Mutations in a minibinder against hydrogenase maturation factor HypA

Target, HypA: MHELALGEAIVDTVRRHAGGRSVRRVTARIGHMRQVVPDALQFAWEMLTDGSDLAGCRLEIDHVPAVITCRGCGSTTTLEFPILLCDACDSADVELVSGEEFLVATMDVAEEVSSSSSTTTGDDSAVS

Starting binder, 64 residues: NRDAEIVFYMMAYIYKEYVRNNPKLKRIMKEYFKIFLRMVKSGRASAEALAKFFESLIEALKSQ

Backbone model:
């Protein structure tokens, strides 16, 4: 179940970069060659995050097409199936330009700007 | 483990179609998901254990 492992990896990445801030939305770029079932990744995400510091955080999956450049015929094509063959000439001598992505592209975070104390402390709090 | 993969994808389908918007069913699904993870990570996810797990999940969801 690679969607479960991918969901865990996204959670870990978000937690490392959130710095204790509330995260409302996460966009992951996921390449076609990864063969991810989006509904399965959404299920894993929601089960892993519900009742946690990421509760209510939405995962958005941005599908990245698999694009190849053929060294045999020079064409640039977008693959329907995750097979590294030129659709025009059936050459296997191709370069994959995109389609293997797996990254957290954006995180929509909130800064904590409100405080119950406004008086004597010279803390490092910043206004966003 | 192919049987665990099948159960996972069935749980994902059930979640999307029947559970996601029902808070009571969501709580049940989350508890069963925790059990599923323990079965898979411990290496104790036999076909028989997974079948009993899935039957128990369905009964728990139906009893709501």

The site combined HypA's N-terminal M1, E3 and L4 with a largely hydrophobic patch of V37, A40, F43, A44, M47 and L48, bordered by acidic D39, E46 and D50. The binder met it with the first two of its three helices. All structures and binding outcomes here were computed, not measured. Each design was made from the best so far, the baseline, and compared with it; mutations always refer to the binder.

Design 1 combined Y9M and F36Y. Y9 had hydrogen-bonded to target E3 and rested against target V37 and A40, while F36 touched target M1. Predicted affinity was essentially unchanged, so the starting binder remained the baseline. M9 gave up E3 but kept both hydrophobic partners, and Y36 still met M1, suggesting that the hydrogen bond was dispensable.

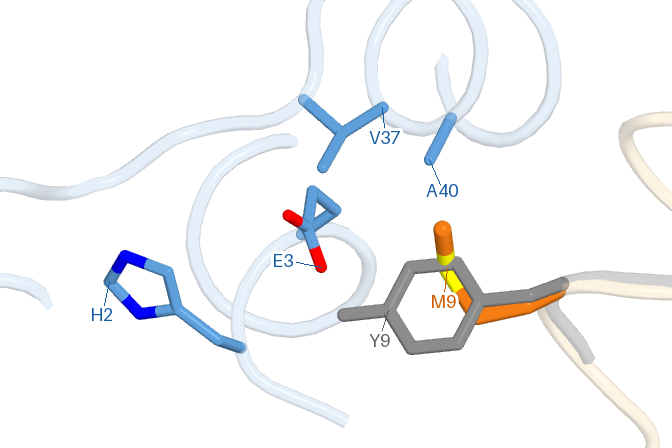
Y9M near target E3, V37 and A40, with the old side chain in gray, the new one in orange and target residues in blue. Only one of the repeated predictions is pictured each time, with dashes for its possible hydrogen bonds; the text counts only contacts that most of the models share.

Design 2 carried M11I and K30H. M11 had lain against target F43, and K30 had formed a salt bridge and a backbone hydrogen bond with target D50. The modelled interaction became much weaker. I11 still reached F43, but H30 merely touched D50. Histidine is shorter than lysine and mostly uncharged, so the lost polar bonds were a plausible cause, though the branched isoleucine may have contributed.

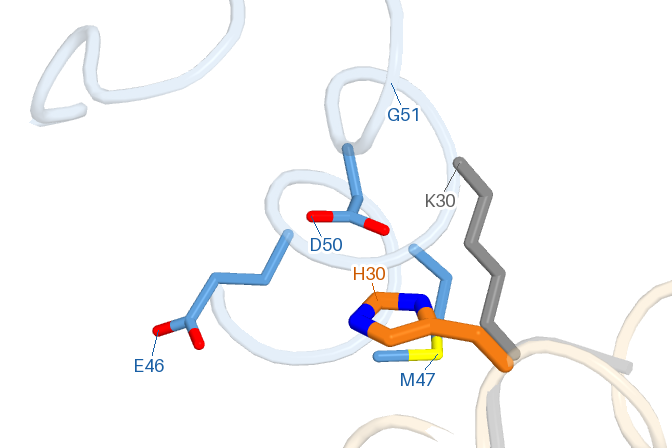
K30H beside target E46, M47, D50 and G51.

Design 3 tested F8T and Y9F. F8 had nestled among target M1, E3, L4, A40, F43 and A44, beside Y9 and its bond to E3. This pair underperformed heavily in silico. T8 retained only M1 and L4, and F9 only V37 and A40. Binder R20, F36 and L37 also lost contacts, and binder E5 sat near the like-charged target E3. Since design 1 had tolerated losing the Y9 hydroxyl, removing the F8 ring was the likelier cause.

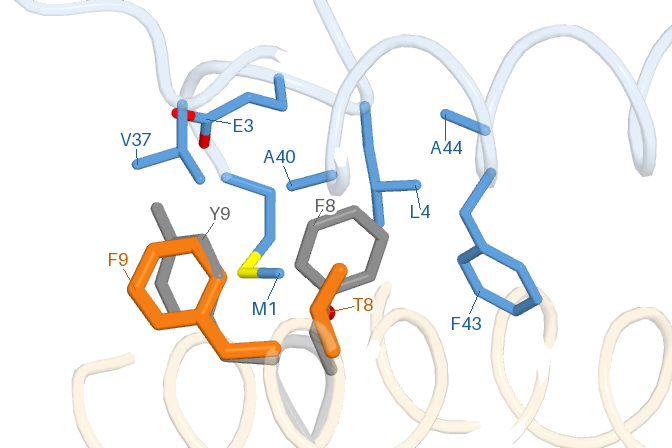
F8T and Y9F among target M1, E3, L4, V37, A40, F43 and A44.

Design 4 introduced E5R and M29K, where E5 had touched target M1 and M29 target F43. Predicted affinity decreased sharply. No reliable binding pose emerged, so the new contacts were unknown. Placing a charge against F43 could have been costly, but the two mutations could not be separated.

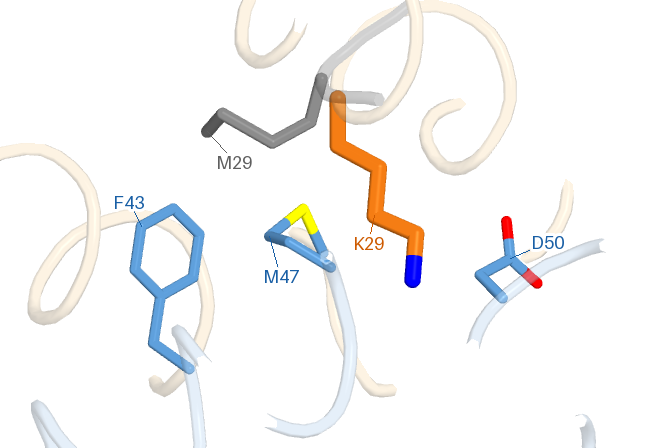
M29K near target F43, M47 and D50.

Design 5 paired Y9L with M29A, altering the binder's contacts with target E3, V37 and A40 at the first position and F43 at the second. The predicted effect was strongly negative. L9 held only V37, and A29 just grazed target M47. Salt bridges from binder R20 to target E46 and binder K41 to target E8 disappeared, and binder E5 again approached target E3. Thinner coverage of the hydrophobic patch probably hurt.

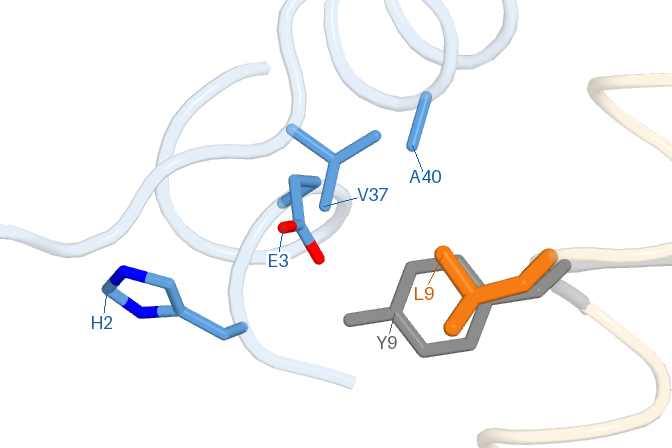
Y9L near target H2, E3, V37 and A40.

Design 6 made the mutations E5Y and K16P. E5 had contacted target M1, and K16 had formed a salt bridge with target D39. The design fell far below the baseline in silico and could not be placed with confidence. Proline removes the positive charge and tends to break helices, making K16P the natural suspect, although the tyrosine was not tested alone.

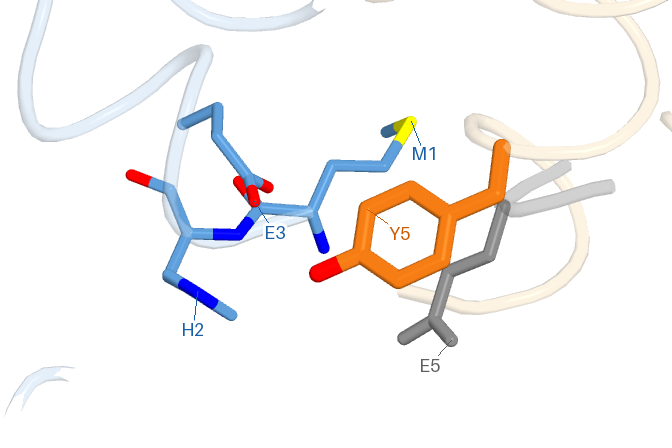
E5Y, overlaid on the earlier design's pose, near target M1, H2 and E3.

Design 7 combined E17R and V40L. E17 had no lasting contact with HypA, while V40 touched target M1. Predicted affinity increased, and this design became the baseline. L40 still met M1, R17 stayed off the interface, and binder K41 lost its salt bridge to target E8. The contacts did not explain the gain; a better leucine fit or more positive charge facing an acidic target were both possible.

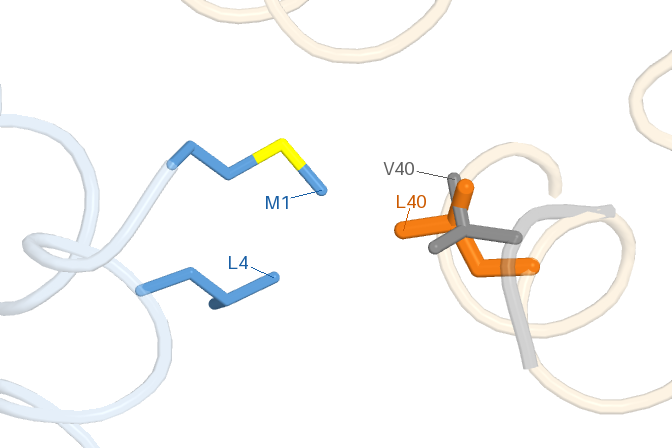
V40L beside target M1 and L4.

Design 8 carried A12K and K26G. A12 had sat against target A40 and F43, whereas K26 only brushed target D50. The modelled interaction weakened greatly, leaving no trustworthy pose. A long, charged lysine probably could not fit the space alanine had occupied, and glycine may also have loosened the binder's second helix.

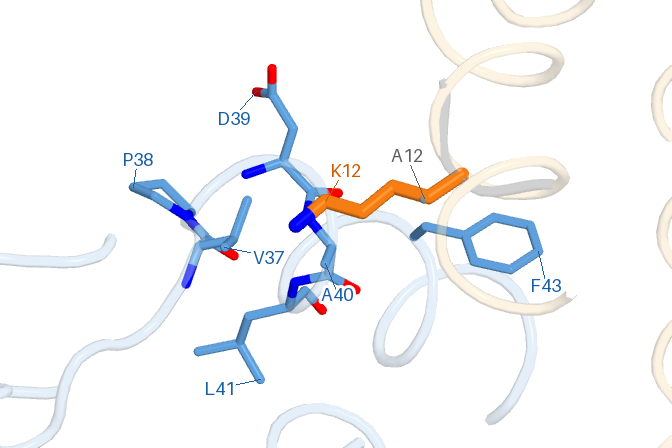
A12K, overlaid on the earlier design's pose, near target V37, D39, A40 and F43.

Design 9 tried L25Y and F53L, at positions without steady target contact. It underperformed the baseline in silico. Neither new residue reached HypA, but binder F33 lost its contact with target L48. Altered packing within the binder may have shifted the binding face.

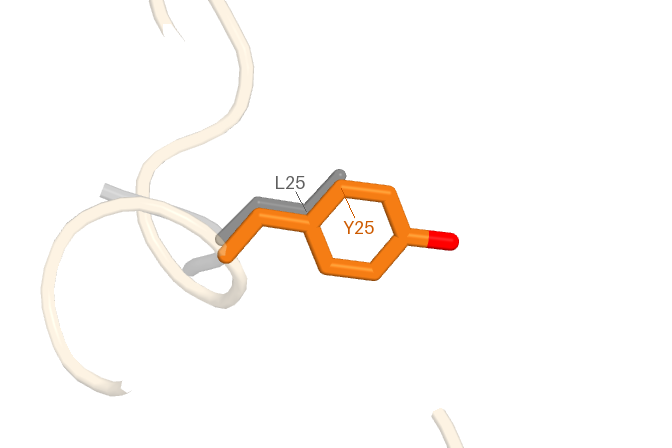
L25Y, with no target residue close enough to be drawn.

Design 10 brought together E5L and Y15R. E5 had touched target M1, while Y15 had lain across target F43, E46 and M47 and hydrogen-bonded to E46. A large decrease in predicted affinity followed, and the pose was uncertain. Arginine could in principle pair with E46, but probably replaced the aromatic packing poorly. The share due to E5L was unknown.

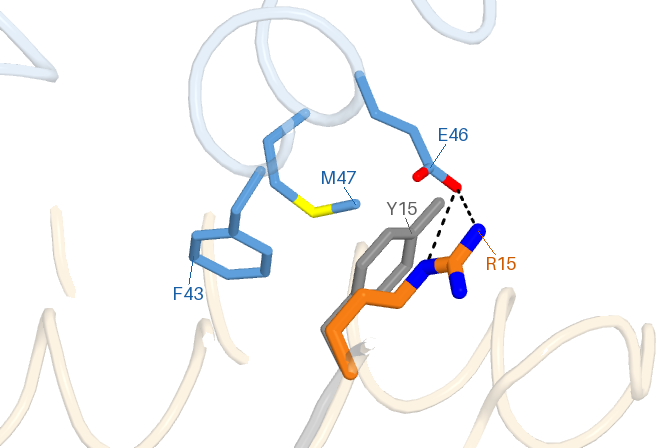
Y15R near target F43, E46 and M47.

Design 11 tested E5Q and F8V, changing a contact with target M1 and the ring lodged between HypA's N-terminus and its A40, F43 and A44. The predicted effect was negative. Q5 kept M1, added target H2 and hydrogen-bonded to target E3, and binder F33 reached target L4, but V8 touched only M1. As with threonine, a small side chain apparently left the pocket underfilled, and the new contacts did not compensate.

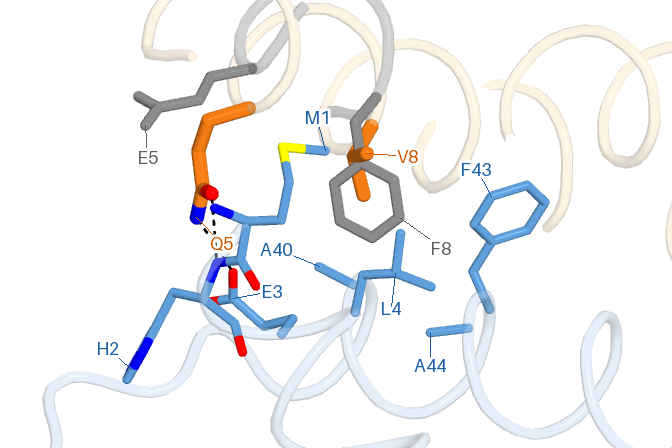
F8V and E5Q among target M1, H2, E3, L4, A40, F43 and A44.

Design 12 introduced K26R and K41R. K26 had grazed target D50, and K41 no longer had a steady partner. The modelled interaction held about level, and the baseline stayed. R26 made no lasting contact and R41 only skimmed target E8, as might be expected of charge-preserving swaps at the rim.

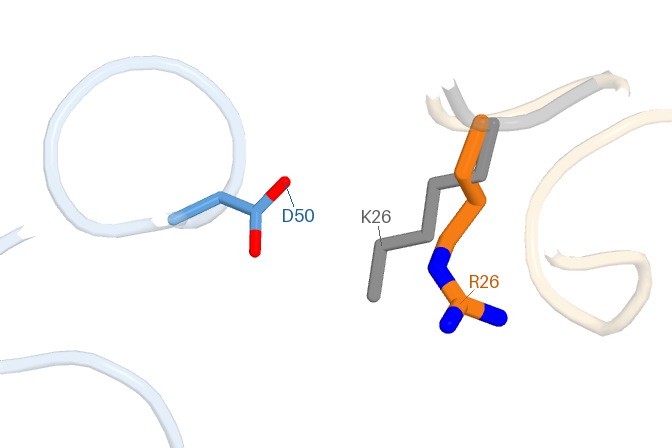
K26R near target D50.

Design 13 paired E5D with S56D. E5 had rested on target M1, and S56 lay off the interface in the third helix. The design outperformed the baseline in silico and replaced it. D5 kept M1 and gained a hydrogen bond to its backbone, while binder L40 lost touch with M1 and D56 made no steady contact. The shorter acid seemed well placed for HypA's N-terminus, although an indirect benefit from S56D remained possible.

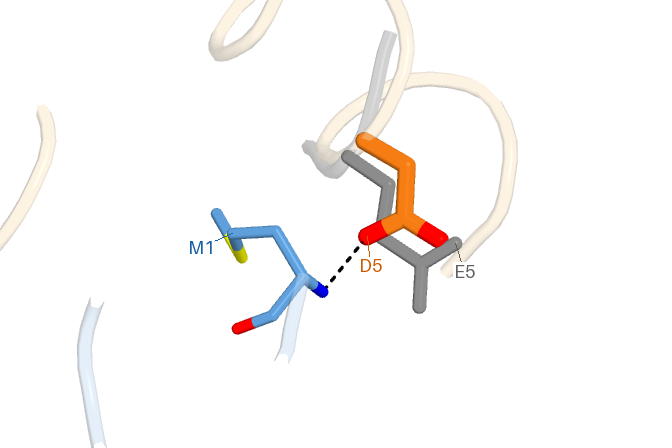
E5D beside target M1.

Design 14 carried Y15M and F36W. Y15 had engaged target F43, E46 and M47, and F36 had touched target M1. Predicted affinity decreased. M15 retained only F43, W36 moved to target L4, and binder K30 picked up target M47. The binder also lost its D5 hydrogen bond, its F8 contact with target E3 and its R20 salt bridge. Losing the tyrosine and crowding the N-terminus with tryptophan could each have contributed.

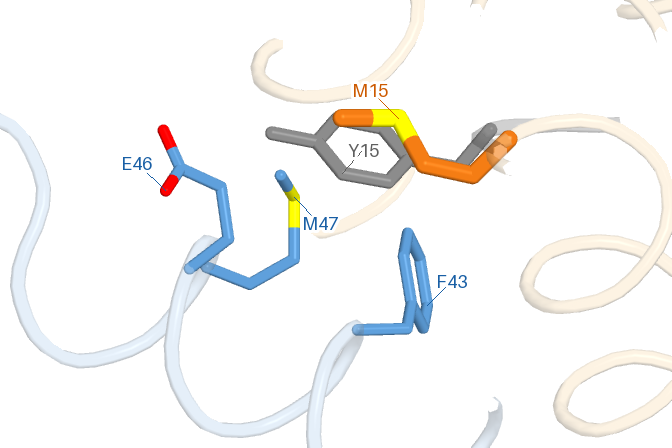
Y15M near target F43, E46 and M47.

Design 15 made the mutations I6A and S46T, in the binder's first helix and a loop, neither in steady contact with HypA. The predicted effect was neutral, and they were not kept. The new residues also stayed clear of the target, which probably explained the tolerance.

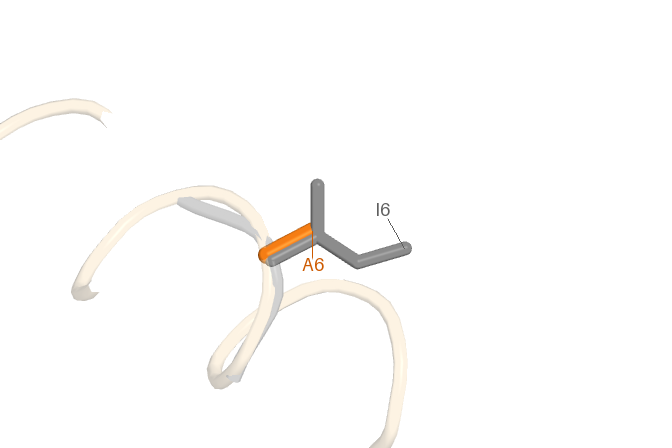
I6A, with no target residue close enough to be drawn.

Design 16 combined I28V and K52R, again at positions lacking steady target contact. Predicted affinity stayed about the same, leaving the baseline in place. Neither replacement engaged HypA, and binder M29 lost a contact with target M47 at no apparent cost.

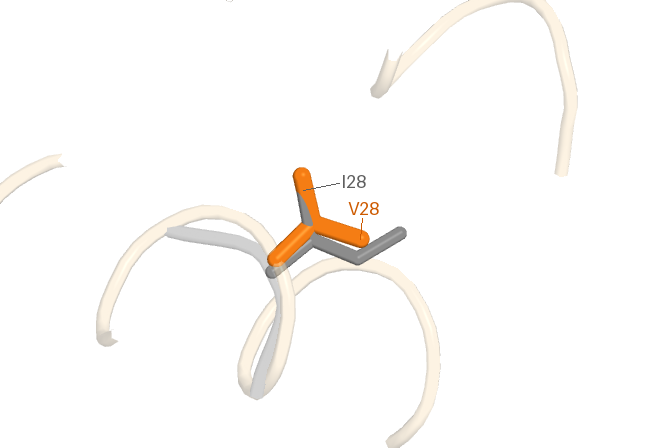
I28V, with no target residue near enough to show.

The best design overall was design 13, carrying E5D, E17R, V40L and S56D. It far outperformed the starting binder in silico, with a confidently modelled interface.

Final binder: NRDADIVFYMMAYIYKRYVRNNPKLKRIMKEYFKIFLRMLKSGRASAEALAKFFEDLIEALKSQ

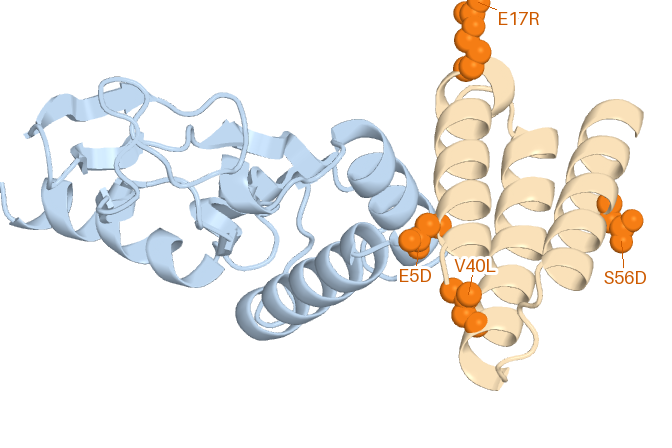
The whole final complex, with HypA in pale blue, the binder in pale orange and side chains that differ from the start as orange spheres.

The predictions favored a hydrophobic binder face centered on target F43, though paired mutations left individual preferences as inferences. That face had a large aromatic at binder position 8, a small alanine at 12, and a tyrosine at 15 reaching target E46 and M47. Binder M11, M29 and F33 completed the packing, and position 9 accepted tyrosine or methionine covering target V37 and A40. At the edges, the favored design set binder K16, R20 and K30 against target D39, E46 and D50 respectively, and an aspartate at binder position 5 against the backbone of target M1. The modelled results argued against shrinking binder residues 8 or 29, placing charges at 12, 15 or 29, giving up the lysine at 30, putting proline or glycine into the contacting helices, and reshaping the pair at 25 and 53.